# Reshaping a helical minibinder against a bacterial transporter

The starting design is a 92-residue minibinder that lays its second and third helices against a bacterial transporter protein, possibly just one domain of it.

Target sequence: MKNHQIPLALLAACLTMATSVSHAEVVVTGAWVRATVPNQQATGAFMQLLSKTDTTLVSARSDIAGVVEVHEMKMENDVMRMRAVDGLKLPANQPVELKSGGYHLMMMDLKKQLKAGREAQITLTFKNANGESETTYVHAPVALTKPKR

Starting binder sequence: DENEEIIKLLESLIEIVHEELKIVYKLIEKSDDDDDEEFPILEFILDILSKFEKNLKIYRKEFKKGDISKKEIFKYIIWMIFWIEDILLDNQ

Predicted complex (target, then binder):
């Protein structure tokens, strides 16, 4: 029985390292997803993105949501309107925040309630100026409020 | 019938935001002086809730006219809730 505990601990460590080492071009930190109440159909995902080169976040997906989009709030004729963003530019070496008061990921058509203490997997696709794509896998804790780190 | 439920949802949210505005007005009224730490936060909250009430009324009108979709309304509502929670969570 004790032999199984050692492999499980190593597996857990590998999973946490995988979220930080998927691809060297884009580093994701501080990722989290806001917990939901029962029957809630949408939520937000928040994180910091840092790329060593100019790239663009062009799509996102998750196994817990039917649709994941980058959104921003814009003021149009004195009306606040939510607009999907076709691509979020990441200038080289400039951190970009996805936060509630700016750009954020909107996770919609949720397939289940997201309970605090669980984890959500998010897949991000970036495209550079040469049209080359890369994928980053993010394991984001589900929480009621922003985790302190 | 689905459209009627969305309109009723918008009307309920407008009423909820309106009741929250009343509470914020009362909190501002109870501030003896312009307490510089709490009064600016309350004024900011008042401004945001007033904008939300206005926006919800506009979206209700546009939805009745067919100018916006139910998905756009739900996106806005969820975002509004996120912002309210981020600003007001410690004040609840």
């Amino acid at each position: 029985m004790k032999n199984h505990q050692i492999p499980l601990a190593l597996l857990a460590a590998c999973l946490t390292m995988a979220t930080s080492v998927s691809h060297a071009e884009v580093v994701v930190t501080g990722a989290w997803v806001r917990a939901t109440v029962p029957n809630q159909q949408a939520t937000g995902a928040f994180m910091q993105l840092l790329s060593k080169t100019d790239t663009t976040l062009v799509s996102a997906r998750s196994d817990i949501a039917g649709v994941v989009e980058v959104h921003e709030m814009k003021m149009e004729n004195d009306v606040m309107r939510m607009r999907a963003v076709d691509g979020l530019k990441l200038p080289a070496n400039q951190p970009v925040e996805l936060k509630s008061g700016g750009y954020h990921l909107m996770m919609m058509d949720l397939k289940k309630q997201l309970k605090a203490g669980r984890e959500a997997q998010i897949t991000l696709t970036f495209k550079n100026a040469n049209g080359e794509s890369e994928t980053t896998y993010v394991h984001a804790p589900v929480a009621l409020t922003k985790p302190k780190r | 019938d689905e459209n009627e439920e969305i309109i009723k949802l918008l009307e309920s949210l407008i009423e909820i935001v309106h009741e929250e505005l009343k509470i914020v007005y009362k909190l501002i009224e109870k501030s003896d002086d312009d307490d510089d730490e709490e009064f600016p936060i309350l004024e900011f909250i008042l401004d945001i809730l007033s904008k939300f009430e206005k926006n919800l009324k506009i979206y209700r009108k546009e939805f009745k006219k067919g100018d916006i979709s139910k998905k756009e309304i739900f996106k806005y509502i969820i975002w509004m809730i996120f912002w309210i929670e981020d600003i007001l969570l410690d004040n609840q």

Helix 2 runs beside the target's V79, M80 and R81. Helix 3 crosses a methionine-rich patch of strands (the target's M73, M82, M106 and M108) and continues to the target's R34, which forms salt bridges with the binder's E85 and D86.

All structures and outcomes here come from a prediction model, not from experiments. Each variant is compared with the parent, the best design up to that point, and every edit is in the binder.

## Helix 3, from the target's T145 to A42

L89S leaves computed binding essentially unchanged. Near the binder's C-terminus, leucine packs against the target's T145, whereas the shorter serine only grazes it. This contact appears to contribute little, and the parent keeps its leucine.

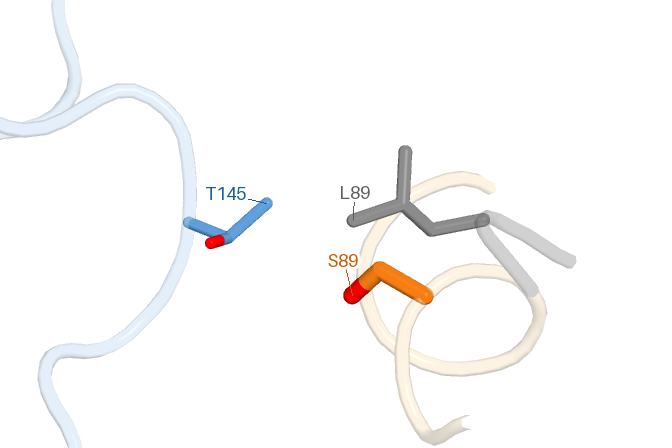
L89S beside the target's T145, with the old side chain in gray, the new one in orange and target residues in blue. These views use one predicted model apiece and draw its polar contacts as dashes; only those that persist from model to model count as bonds in the text.

I78D is expected to hurt. In the parent, this helix 3 isoleucine rests on the target's A42 and M106. The model cannot place the variant with confidence, so its contacts are unknown. A plausible cause is the cost of pulling a carboxylate out of water onto a nonpolar surface.

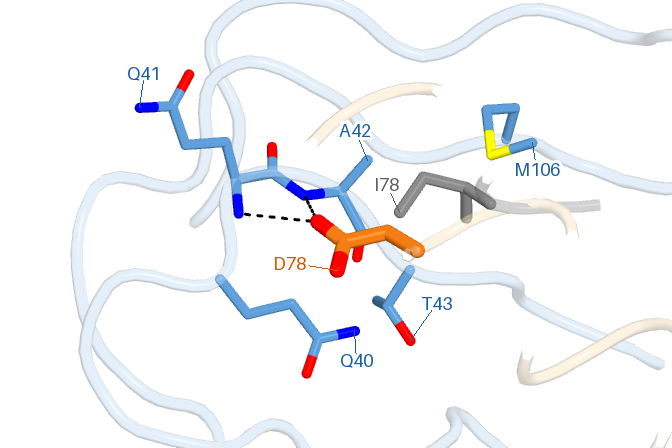
I78D with the target's Q40, Q41, A42, T43 and M106.

With D86W/L89Q, the design is less likely to bind, by the model, and again has no reliable pose. The binder's D86 pairs with the target's R34 and hydrogen-bonds to its S100, while L89 meets the target's T145. Tryptophan cannot supply that salt bridge. Since serine is tolerated at position 89, suspicion falls on D86W, though the edits are not tested separately.

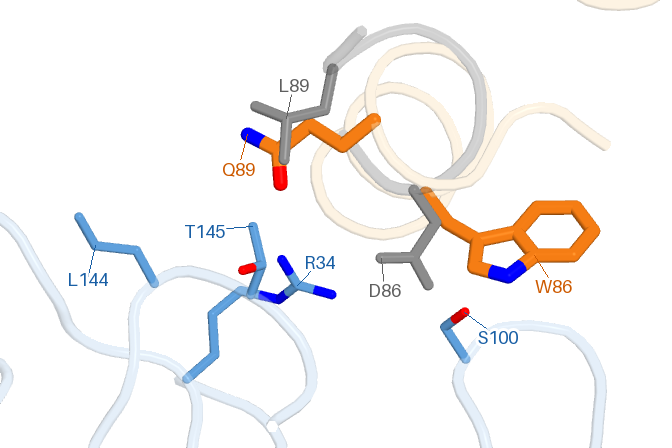
D86W/L89Q laid onto the parent's pose, with the target's R34, S100, L144 and T145.

## Both helices at the methionine-rich strands

N55F makes no real difference to predicted binding. The asparagine, on helix 2, packs against the target's V79 and M80 and hydrogen-bonds to the backbone of that methionine. Phenylalanine gives up the bond but extends the packing to the target's M75. Gain and loss may simply cancel, and the starting design remains the parent.

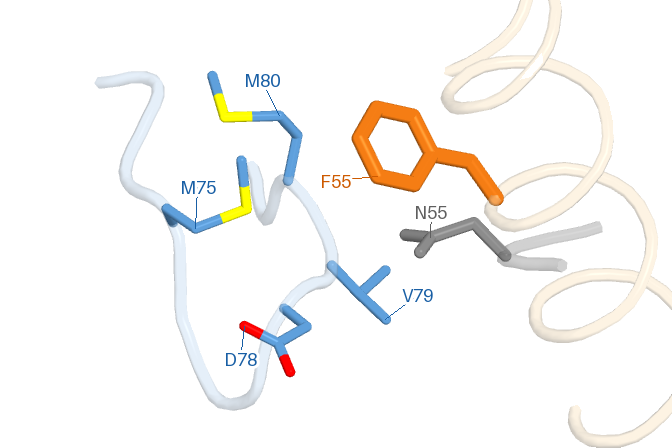
N55F with the target's M75, D78, V79 and M80.

W79I is computed to be strongly favorable. In the middle of helix 3, tryptophan contacts the target's M73, M82 and H104 and hydrogen-bonds to the backbone of its S100. Isoleucine loses that bond and the M82 contact, but keeps M73 and H104 and adds packing on F46, S100 and M106. The binder's Y76 also picks up the target's R81 and M82. A compact hydrophobic side chain probably fits this spot better than a broad, rigid ring. The variant becomes the parent.

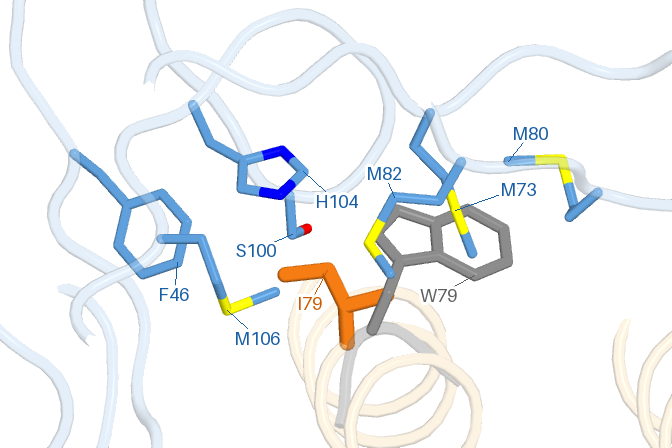
W79I among the target's F46, M73, M80, M82, S100, H104 and M106.

K75N is computed to be neutral. In the new parent, this helix 3 lysine lies against the target's M82 and M108; asparagine touches M106 and M108 instead. Neither lysine's length nor its charge seems essential here, and the parent stands.

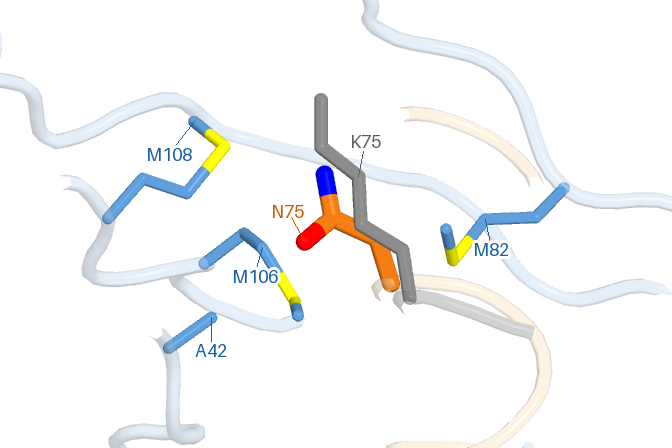
K75N with the target's A42, M82, M106 and M108.

After E62L, computed binding stays about level. The glutamate on helix 2 forms a salt bridge with the target's R81, whereas leucine makes no lasting contact. Salt bridges exposed to water often add little, because both partners are well solvated when apart, and that may apply here. The edit is not kept.

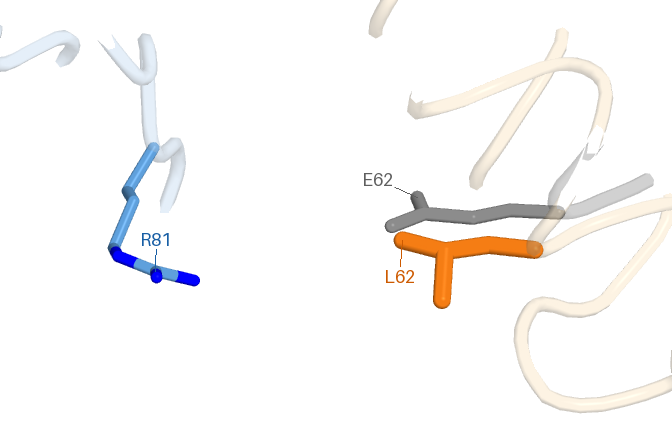
E62L beside the target's R81.

N55S is expected to help greatly. The parent's asparagine hydrogen-bonds to the backbone of the target's D78 and M80 and packs on its V79. Serine keeps the M80 bond and packs against that residue, while the binder's I48 and F52 also reach the target's M80, and K51 reaches its M75. A small hydrogen-bonding side chain may let helix 2 settle more comfortably. Phenylalanine was tolerated in the starting design, so this is not simply a ban on bulk. The parent now carries W79I/N55S.

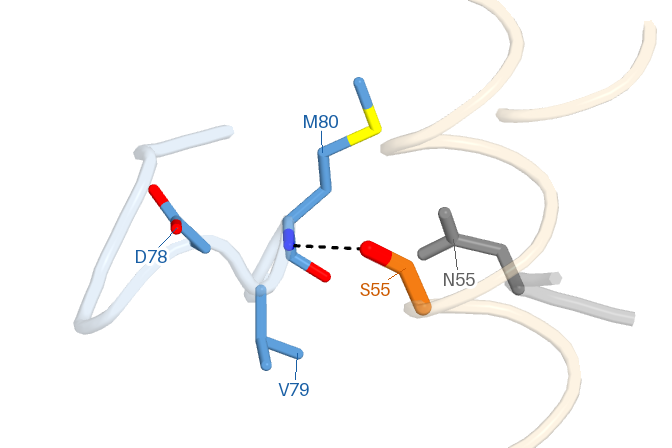
N55S with the target's D78, V79 and M80.

## The flanks of the helix pair

With K71R, computed binding goes down sharply. The helix 3 lysine has no stable partner on the target, and arginine gains a salt bridge with the target's D109. Elsewhere, the binder's I48 loses the target's M80, Y76 loses its M73, and Y59 moves its backbone hydrogen bond from the target's M82 to M80. The new pair may pull the binder out of a better fit, although these shifts do not clearly explain so large a drop.

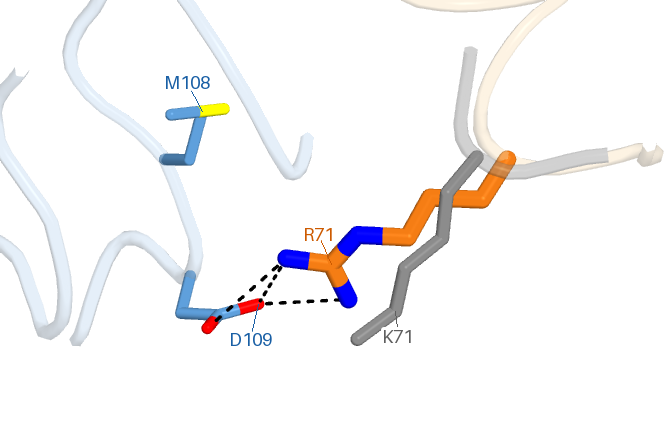
K71R with the target's M108 and D109.

K54R/F82W is computed to be unfavorable. On helix 2, lysine's packing against the target's D78 gives way to a hydrogen bond from arginine to that residue's backbone. On helix 3, phenylalanine lies on the target's R34 and T43, and tryptophan spreads further, onto G44 and F46. Meanwhile the binder's S55 stops packing on the target's M80, and Y59 loses its R81 and M82. More local contact need not improve the whole fit, and neither edit can be blamed alone.

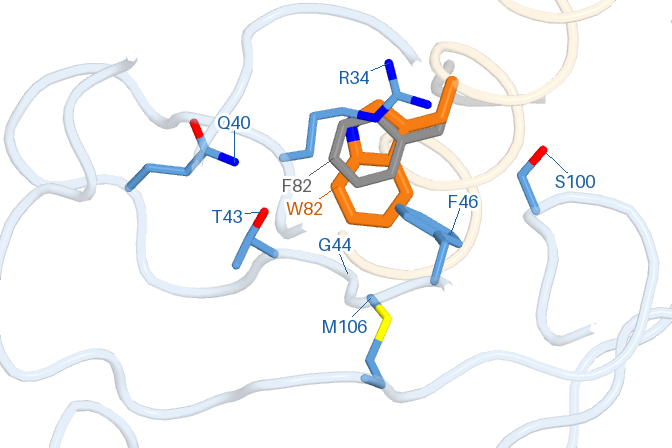
F82W, from the K54R/F82W variant, with the target's R34, Q40, T43, G44, F46, S100 and M106.

S55I/F82M leaves the design far less likely to bind, by the model. Isoleucine touches the target's V79 but lacks serine's hydrogen bond and packing with the target's M80. The contacts that the binder's I48, K51 and F52 gained with N55S also vanish. Methionine at position 82 retains the target's R34 and T43 and adds F46. The pattern suggests that losing serine is costly, but swapping a ring for a flexible chain may contribute too.

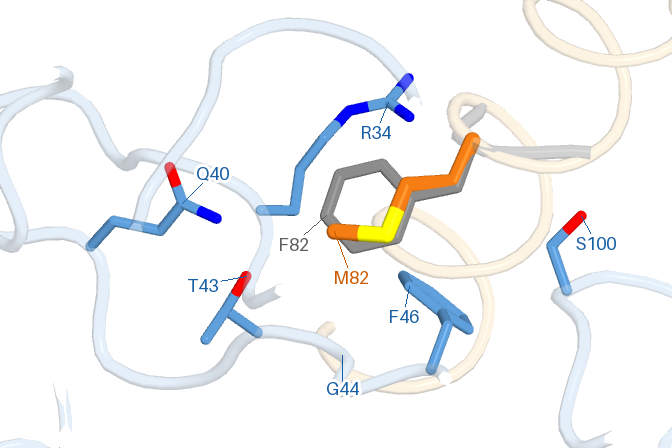
F82M, from the S55I/F82M variant, with the target's R34, Q40, T43, G44, F46 and S100.

D86H/L89F is expected to hurt badly. Histidine hydrogen-bonds to the target's R34 and S100 and packs on R34 and F46, but aspartate's salt bridge is gone. Phenylalanine extends leucine's contact with the target's T145 to R34 and L144. As with D86W/L89Q, the acid facing the arginine is removed and the prediction worsens. That suggests the charge matters, though position 89 changes in both cases.

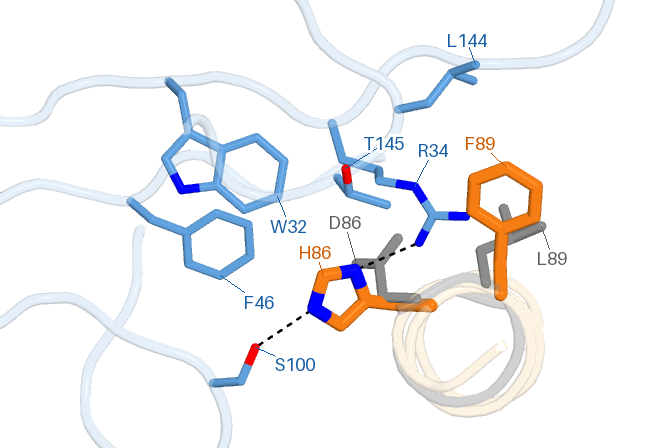
D86H/L89F, with the parent laid onto the variant's pose, beside the target's W32, R34, F46, S100, L144 and T145.

I58L/F82Y lowers computed binding. Leucine on helix 2 packs against the target's V79, as isoleucine does. Tyrosine preserves phenylalanine's packing on the target's R34 and T43 and adds hydrogen bonds to Q40 and T43. Those bonds may merely replace bonds to water, and the binder's S55 and Y59 lose the same contacts as in K54R/F82W. Which edit is responsible remains open.

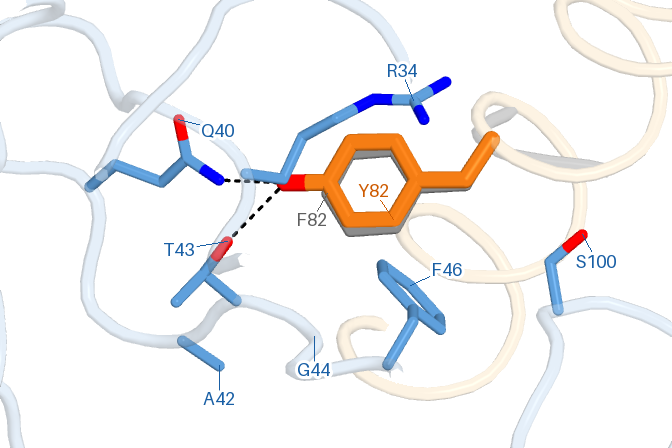
F82Y, from the I58L/F82Y variant, with the target's R34, Q40, A42, T43, G44, F46 and S100.

I78L is computed to be unfavorable. Both side chains pack on the target's A42, so the local contact does not explain the result, though the binder's S55 and Y59 shift once more. Since both aspartate and leucine fall short, this position may need isoleucine's particular branched shape as well as its nonpolar character.

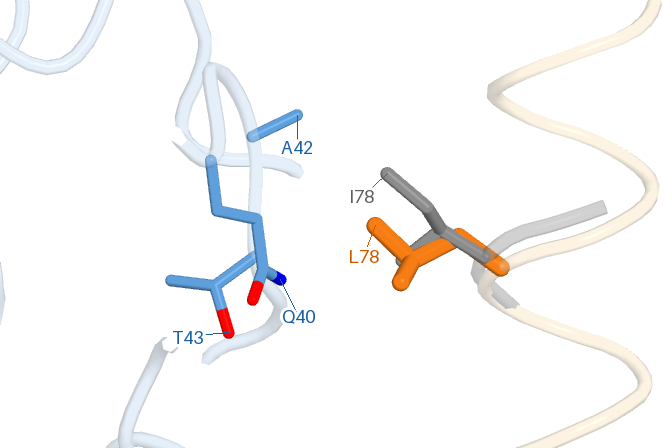
I78L with the target's Q40, A42 and T43.

With E72H/K75N, computed binding goes up. On helix 3, the glutamate makes no consistent contact, whereas histidine packs on the target's M82 and hydrogen-bonds to its backbone. Asparagine keeps lysine's contacts with the target's M106 and M108 but drops H71. The binder's W83 gains the target's M75, while some helix 2 packing moves from the target's M80 to V79. K75N alone was neutral in an earlier parent, which makes histidine the likelier contributor, but E72H is never tested alone. Both edits are kept.

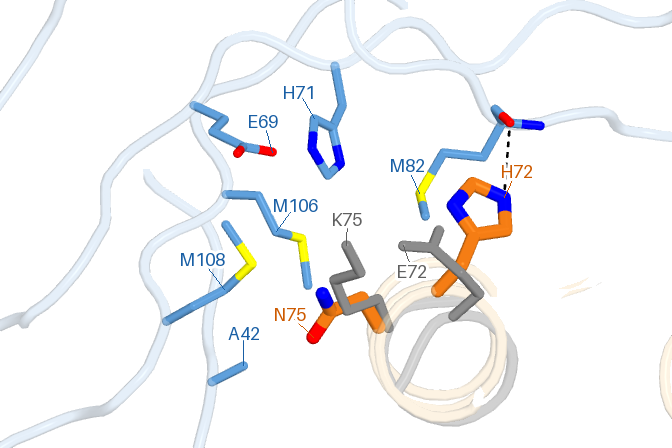
E72H/K75N with the target's A42, E69, H71, M82, M106 and M108.

## The assembled interface

The best design overall carries N55S/E72H/K75N/W79I. By the model it is far more likely to bind than the starting design, and its interface is predicted with confidence.

Final binder sequence: DENEEIIKLLESLIEIVHEELKIVYKLIEKSDDDDDEEFPILEFILDILSKFEKSLKIYRKEFKKGDISKKHIFNYIIIMIFWIEDILLDNQ

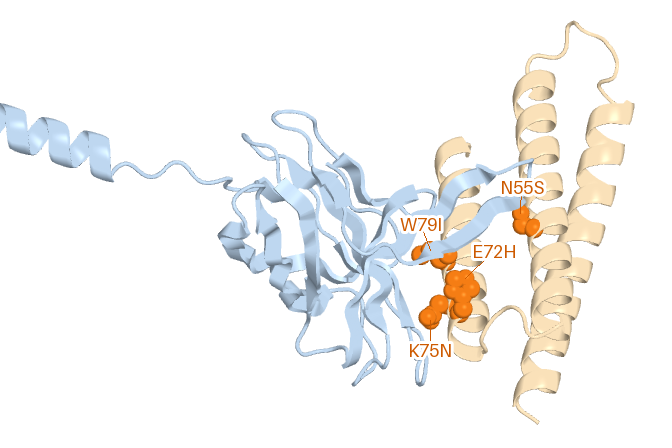
The whole final complex, with the target in pale blue, the binder in pale orange and the side chains that differ from the start as orange spheres.

The predictions favor a compact hydrophobic center on helix 3: isoleucine at binder position 79 against the target's M73, M82, H104 and M106, and isoleucine at 78 on its A42 and M106. The binder's Y76, M80 and W83 extend this packing across the target's methionines.

Beside that center, they favor side chains that hydrogen-bond to the backbone of the target's M80 and M82: a small serine at binder position 55, supported by Y59, Y76 and probably H72. At the target's R34, they favor keeping the binder's F82 and the acidic D86, although that evidence comes from paired edits. Binder positions 62, 75 and 89 each tolerate the single edit tried there.

The predictions argue against aspartate or leucine at binder position 78, tryptophan at 79 and arginine at 71. They also caution against adding contacts for their own sake, since an extra salt bridge or a larger ring can accompany a poorer computed fit overall.